User: The target is a DUF982 domain-containing protein from the Rhizobium/Agrobacterium group: MSISWNIPVELQFPSSGRVSVSGPQEALDYLLAIWPTEDGELYMKCKAACMEALEGVTPVEEARTIFQSAAAEVGIGLGPNQVRPS

The starting design is a 93-residue minibinder: MEESLLEKYERLLQDMITRFKREIKKAKSAEDRRELAREYLEELQGYREEFLALAKASFKSEDPDDILSEEDIIRFLHLYHSYRNELEEIANE

Predicted complex (target, then binder):
Amino acid sequence: MSISWNIPVELQFPSSGRVSVSGPQEALDYLLAIWPTEDGELYMKCKAACMEALEGVTPVEEARTIFQSAAAEVGIGLGPNQVRPS
Amino acid sequence: MEESLLEKYERLLQDMITRFKREIKKAKSAEDRRELAREYLEELQGYREEFLALAKASFKSEDPDDILSEEDIIRFLHLYHSYRNELEEIANE
């Protein structure tokens, strides 16, 4: 039962490199394990959205949009085109 | 020479997938293949839960032998997601 996004979200961690997040379950793993802050407004909203997407309550692409915003909030976000800065 | 926490969990995941690949060759039906993949997904979930608990403890760690760095956690999750995706493909075939 794999729930995934049409386009993965790319993250860039300062010391750990780049990861590709394919859906809300993977997003929750990163949010729970290593998110730089656990008290951001978008962090809390994103955890809820990803859980709701896994339950079928929220569209998976809505969770993706919120996850991108949560990543940007903590400075690790790469949008779909951010991989081309140079 | 001692195995780090990351190395321990990487070995556990590698051992799991190696066992799965041997056992899946013995499956005689598509439903047997799916059921086997589901059983291994449960084992994999257990390793995730254990590792994430250690990662949370490492955020407040007072024991240098149990410290997991950001890099360690990301490497584990990358490997975990790779094997989870492989198992899910078979569980849903």
């Amino acid at each position: 039962m794999s729930i995934s996004w049409n386009i993965p979200v790319e993250l860039q961690f300062p010391s750990s490199g780049r990861v590709s997040v394919s859906g809300p379950q993977e997003a929750l793993d990163y949010l729970l394990a290593i998110w730089p802050t656990e008290d951001g407004e978008l962090y809390m909203k994103c955890k809820a959205a990803c859980m709701e997407a896994l339950e079928g309550v929220t569209p998976v692409e809505e969770a993706r949009t919120i996850f991108q915003s949560a990543a940007a909030e903590v400075g690790i976000g790469l949008g779909p085109n951010q991989v081309r800065p140079s | 020479m001692e195995e780090s926490l990351l190395e321990k969990y990487e070995r556990l995941l590698q051992d799991m997938i190696t066992r799965f690949k041997r056992e899946i060759k013995k499956a005689k039906s598509a439903e047997d293949r799916r059921e086997l993949a589901r059983e291994y997904l449960e084992e994999l979930q257990g390793y995730r839960e254990e590792f994430l608990a250690l990662a949370k403890a490492s955020f407040k760690s007072e024991d240098p032998d149990d410290i997991l760095s950001e890099e360690d956690i990301i490497r584990f999750l990358h490997l975990y997601h790779s094997y989870r995706n492989e198992l899910e493909e078979i569980a849903n075939e």

Where do they meet?

Advisor: The site centers on the target's helical stretch from Q25 to I34, flanked by F13, S15, S16 and the N-terminus. The binder lays helix 3 across it, with helix 2 alongside. All structures and binding changes here are computed predictions, not observations.

User: Each round mutates the parent, the best binder so far. How does L52A with E88L fare?

Advisor: It is predicted to fare worse. In the parent, L52 on helix 2 rests against target A33, and E88 on helix 3 hydrogen-bonds to target S2. Alanine has less reach and leucine cannot make that bond, but the variant has no reliable pose to check either explanation.

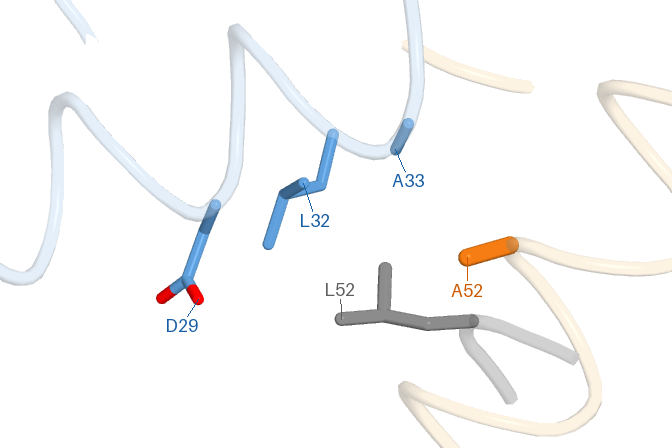
L52A near target D29, L32 and A33, with the old side chain gray, the new one orange and target residues blue. Each close-up shows one of several predicted models, with close polar atoms joined by dashes; only those that persist from model to model count as bonds in the text.

User: How does K56Y, E70R, L77F and R84K stack up against the parent?

Advisor: Far behind in predicted binding. On helix 2, the parent's K56 only grazes target L32. On helix 3, E70 meets target F13 and S15, L77 lies against target D29 and Y30, and R84 forms a salt bridge with target E26. The variant's placement is uncertain, so no one mutation can be blamed.

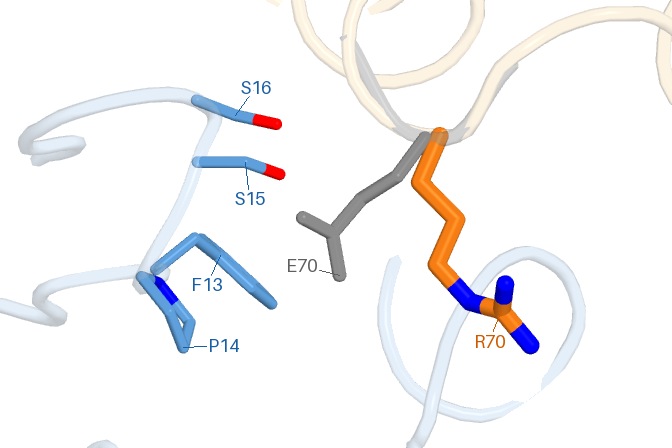
E70R, overlaid on the parent's pose, near target F13, S15 and S16.

User: How does binding shift with just E70Y and L77F?

Advisor: The prediction shifts sharply downward, again without a dependable pose. Aromatic rings may crowd these positions, or the binder may miss E70's hydrogen bond to target S15.

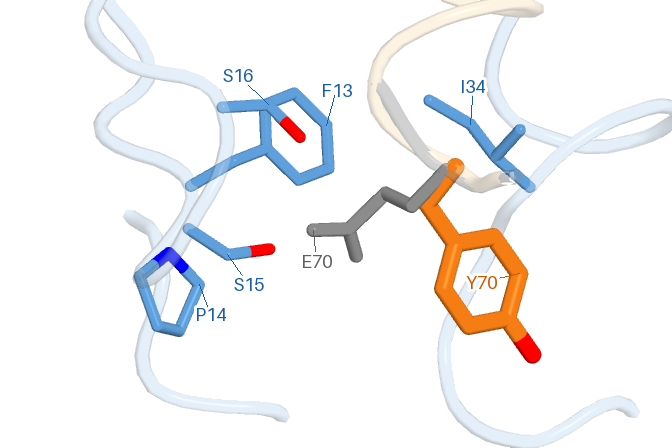
E70Y, overlaid on the parent's pose, near target F13, S15 and I34.

User: Tell me what E70T and E88M do to affinity.

Advisor: They lower predicted affinity. The parent's glutamates hydrogen-bond to target S15 and S2, respectively. Threonine may be too short to substitute and methionine is a poor bonding partner, though the new contacts are unresolved.

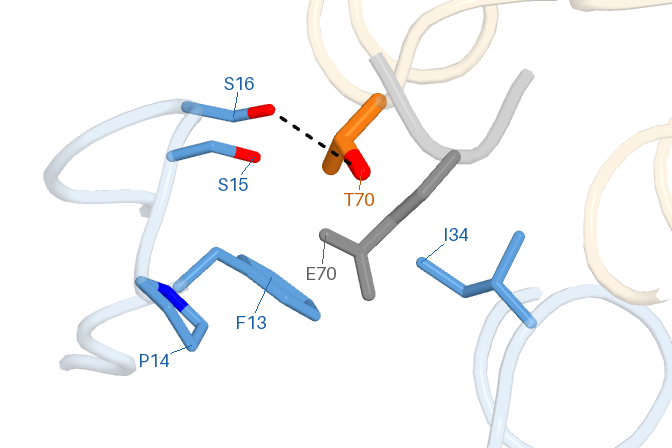
E70T near target F13, S15 and I34.

User: With Q45K and Y80L, does the binder become less sticky?

Advisor: No, it is predicted to be much stickier, and this becomes the parent. Position 45 on helix 2 has no lasting target contact before or after, and position 80 on helix 3 only brushes target D29 either way. Elsewhere, L52 now meets target L32, E70 bonds to the backbone of target S15, and R84 pairs with target D29. The helices may seat better, but the mutated residues' own contacts don't explain the gain.

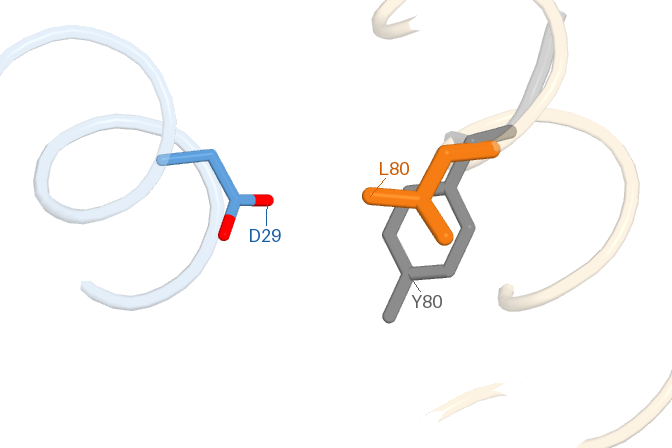
Y80L beside target D29.

User: Evaluate the effect of E70I and I73W.

Advisor: Computed affinity decreases greatly. Isoleucine at 70 touches target F13 and S16 but loses the hydrogen bonds to S15. Also on helix 3, W73 covers target A33 as well as I34, while the binder's I74 loses target I34. Lost polar anchoring and crowding are both plausible causes.

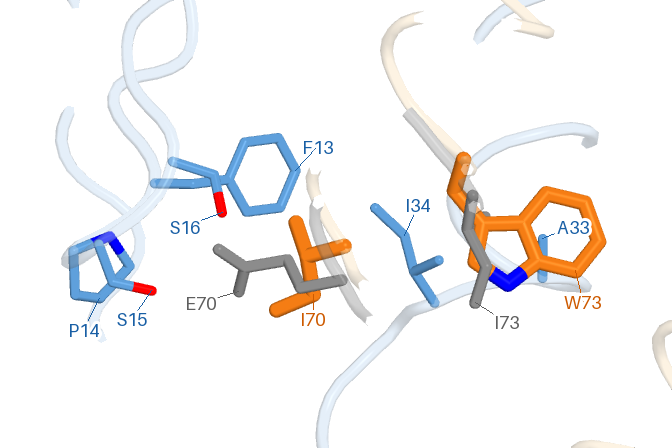
E70I and I73W near target F13, S15, A33 and I34.

User: How does R48Y, I73W, H81N and N92V fare?

Advisor: Far worse, by prediction. In the parent, R48 on helix 2 pairs with target D29. Along helix 3, I73 touches target I34, N92 touches target M1, and H81 sits against target E26 and Y30 while hydrogen-bonding to D29. Asparagine may not fill the histidine's space, but no trustworthy pose emerges to separate the mutations.

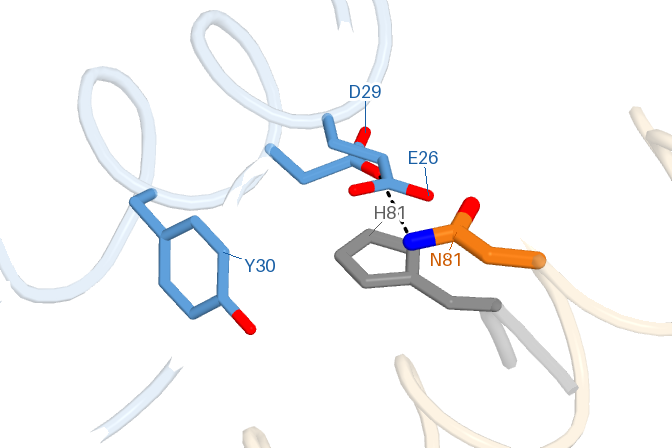
H81N near target E26, D29 and Y30.

User: Where does R48K, E70W, L77K and R84E stand against the parent?

Advisor: Far behind in modelled binding, with no settled pose. The parent's R48 and R84 both pair with target D29, which E84 could repel. K77 puts charge where leucine lay against target Y30, and W70 removes the carboxylate that bonded to target S15. Any of these could contribute.

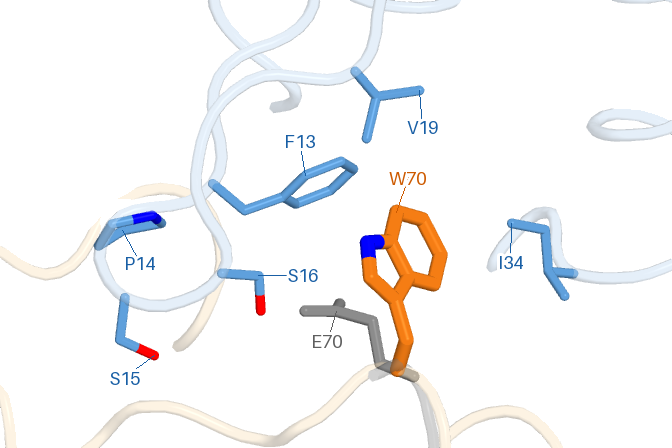
E70W near target F13, S15, V19 and I34.

User: Does binding shift with F59K and E71S?

Advisor: It shifts upward in the prediction, and both carry forward. On helix 2, F59 lay against target I34; lysine instead hydrogen-bonds to the backbone of target W35 and forms a salt bridge with E38, suggesting that a long, positive side chain suits this loop. On helix 3, E71 only skimmed target S16, whereas S71 makes a backbone hydrogen bond with it. Either mutation could supply the gain.

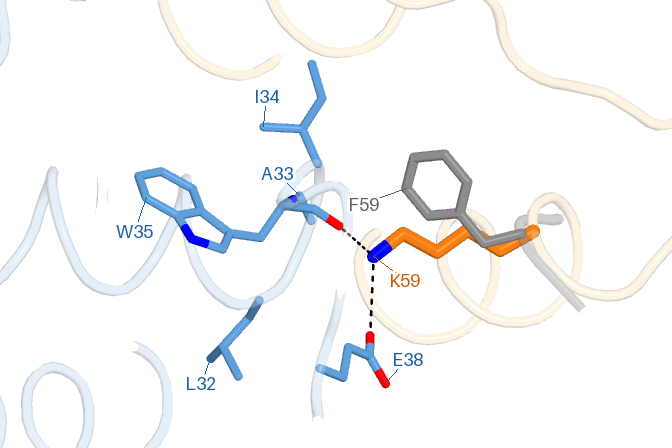
F59K near target I34, W35 and E38.

User: What do L87I and N92S do to affinity?

Advisor: They are expected to lower it. Both sit late in helix 3. Position 87 makes no persistent contact either way, while the shorter S92 lets go of target M1. The binder's A55 also loses target A33. These small changes don't clearly explain the drop.

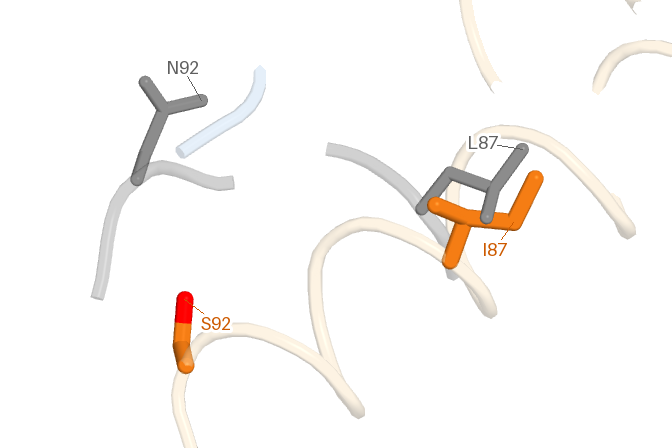
L87I and N92S, with the parent overlaid on the new pose.

User: Is the binder less sticky with R48H, I74V, R84F and N92F?

Advisor: Yes, less sticky as modelled. H48 hydrogen-bonds to target D29, but the arginine salt bridges there vanish. On helix 3, the smaller V74 keeps target F13 and meets S16 but loses V19 and I34. F84 touches target M1, which F92 leaves. Weaker charge pairing and thinner hydrophobic packing may both matter.

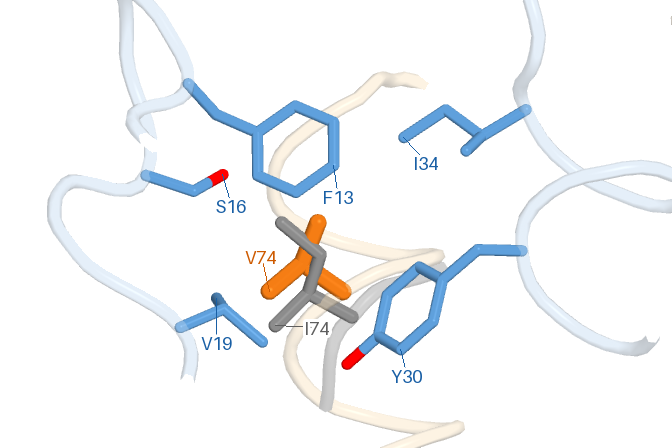
I74V near target F13, S16, V19 and I34.

User: Evaluate E70M with I73W.

Advisor: Predicted affinity falls steeply. M70 stays against target F13 and S16 but gives up glutamate's hydrogen bonds to S15 and S16. W73 keeps target I34 and loses A33. Packing alone seems insufficient at 70, although I73W accompanies both E70I and E70M and could be responsible.

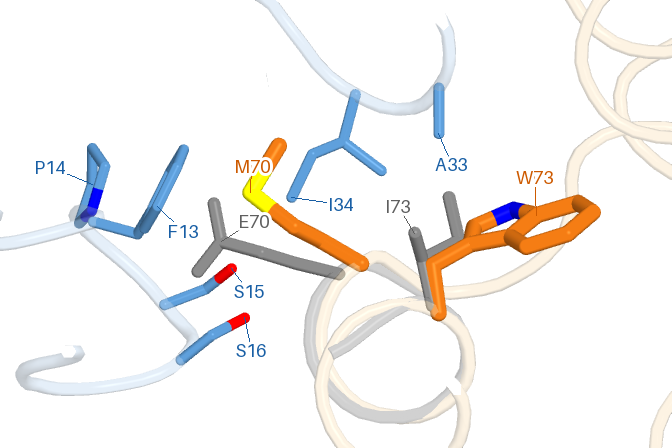
E70M and I73W near target F13, S15, S16 and I34.

User: How does R48L with N92H fare?

Advisor: About equally in the prediction, so the parent stays. L48 gives up the salt bridge to target D29, and H92 hardly reaches target M1. That bridge therefore looks dispensable, perhaps because the binder's R84 also pairs with that aspartate.

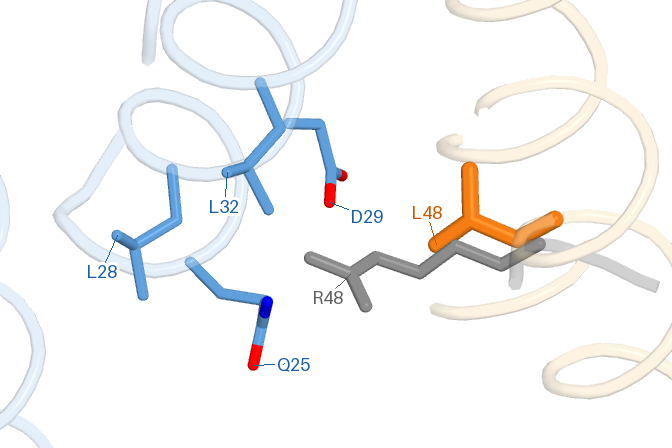
R48L near target Q25, L28, D29 and L32.

User: How does R48E, A55P, L80F and R84W stack up?

Advisor: Far behind on computed binding. E48 brings negative charge close to target D29, W84 loses target Q25 and D29, and F80 remains marginal. P55 loses target A33, and proline may distort helix 2, which would fit K59 letting go of target W35 and E38.

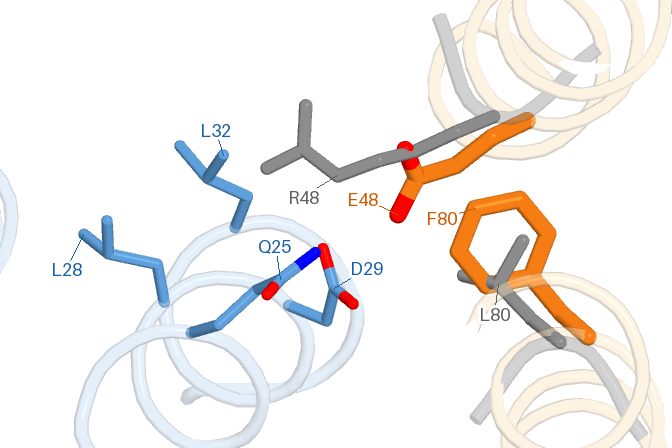
R48E and L80F near target Q25, L28, D29 and L32.

User: Which way does binding move with K59E and L80Y?

Advisor: Strongly downward, as predicted. E59 loses lysine's links to target W35 and E38, plausibly through repulsion. Y80 still just brushes target D29, and the binder's L52 and A55 lose target L32 and A33, respectively. Each mutation disturbs part of an earlier improvement, so either may be costly.

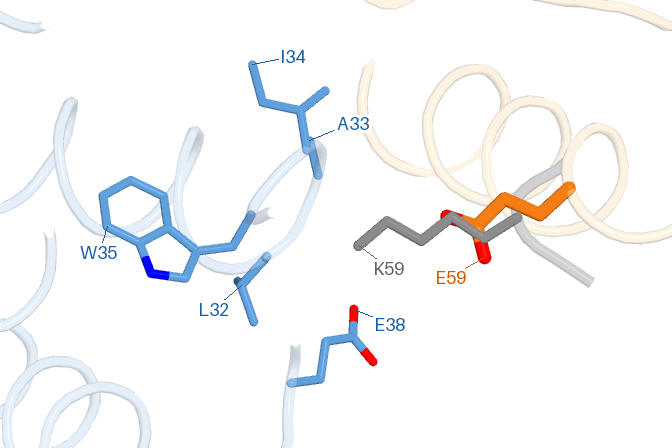
K59E near target I34, W35 and E38.

User: Tell me what R48Y and R84D do to affinity.

Advisor: They lower modelled affinity greatly. Y48 trades its salt bridge with target D29 for a hydrogen bond, and D84 leaves target Q25 and D29. The binder's H81 loses target Y30, though N85 gains a bond to target S2. An acid at 84 probably suits this acidic patch poorly.

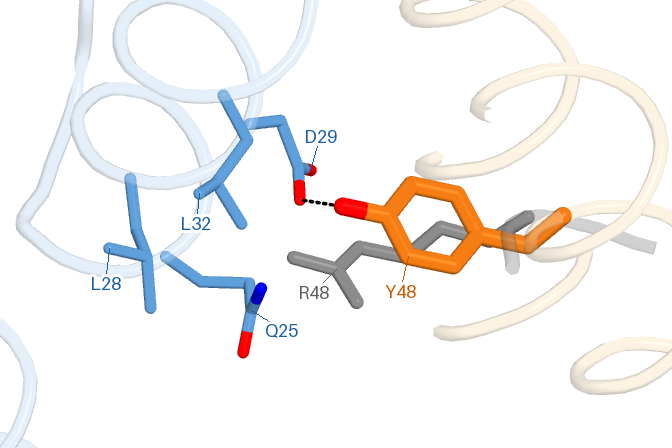
R48Y near target Q25, L28, D29 and L32.

User: Do L52F and I74Y make the binder less sticky?

Advisor: Yes, according to the prediction. F52 keeps target L32 and A33 and adds D29. Y74 meets target S16 and V19 but loses F13 and I34, while the binder's E70 also loses target F13. The tyrosine may fit this hydrophobic patch less well than isoleucine.

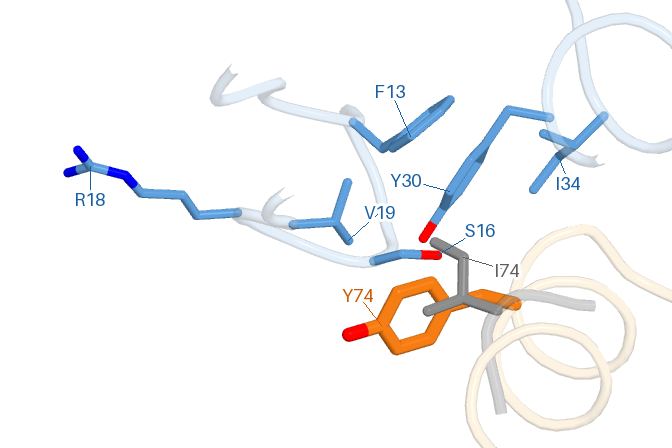
I74Y near target F13, S16, V19 and I34.

User: Evaluate L52I, K56R, H78L and E88D.

Advisor: Predicted affinity increases, and all four are kept. K56 had no stable contact, but R56 hydrogen-bonds to the backbone of target L32 and pairs with E38, as arginine's broad, charged tip allows. I52 retains target L32 and A33. On helix 3, position 78 stays marginal near target Y30, and D88 loses the bond to target S2. R56 is a plausible contributor, but no variant isolates it.

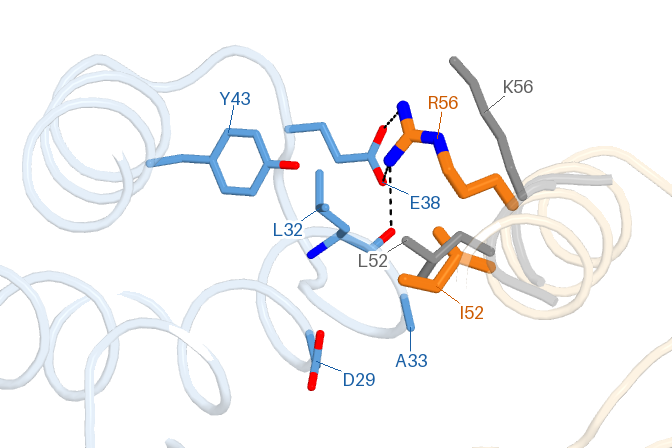
L52I and K56R near target L32, A33 and E38.

User: Which design is best overall?

Advisor: The one carrying Q45K, L52I, K56R, F59K, E71S, H78L, Y80L and E88D: MEESLLEKYERLLQDMITRFKREIKKAKSAEDRRELAREYLEELKGYREEFIALARASKKSEDPDDILSESDIIRFLLLLHSYRNELDEIANE

It is predicted to bind far better than the start, with a confidently modelled interface.

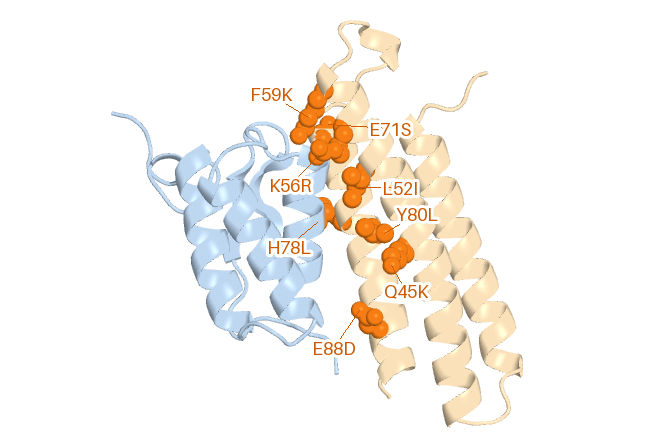
The final complex, with the target pale blue, the binder pale orange and side chains that differ from the start as orange spheres.

User: What does this target want from a binder?

Advisor: The predictions favor moderately sized aliphatic side chains at the center: I52, I73, I74 and L77, with a small A55, against target F13, Y30 and L32 to I34. Around them, they favor glutamate at 70 for hydrogen bonds to target S15, H81 and a positive R84 at target D29, and long, positive residues at 56 and 59 toward target E38. K45 and L80 are favored as a pair despite little direct contact, while 48 appears to tolerate leucine.

They disfavor variants that replace E70, put large aromatics at 73, 74 or 77, place acids at 48, 59 or 84, or introduce proline at 55. Because the mutations come in groups, each single-position preference remains an inference.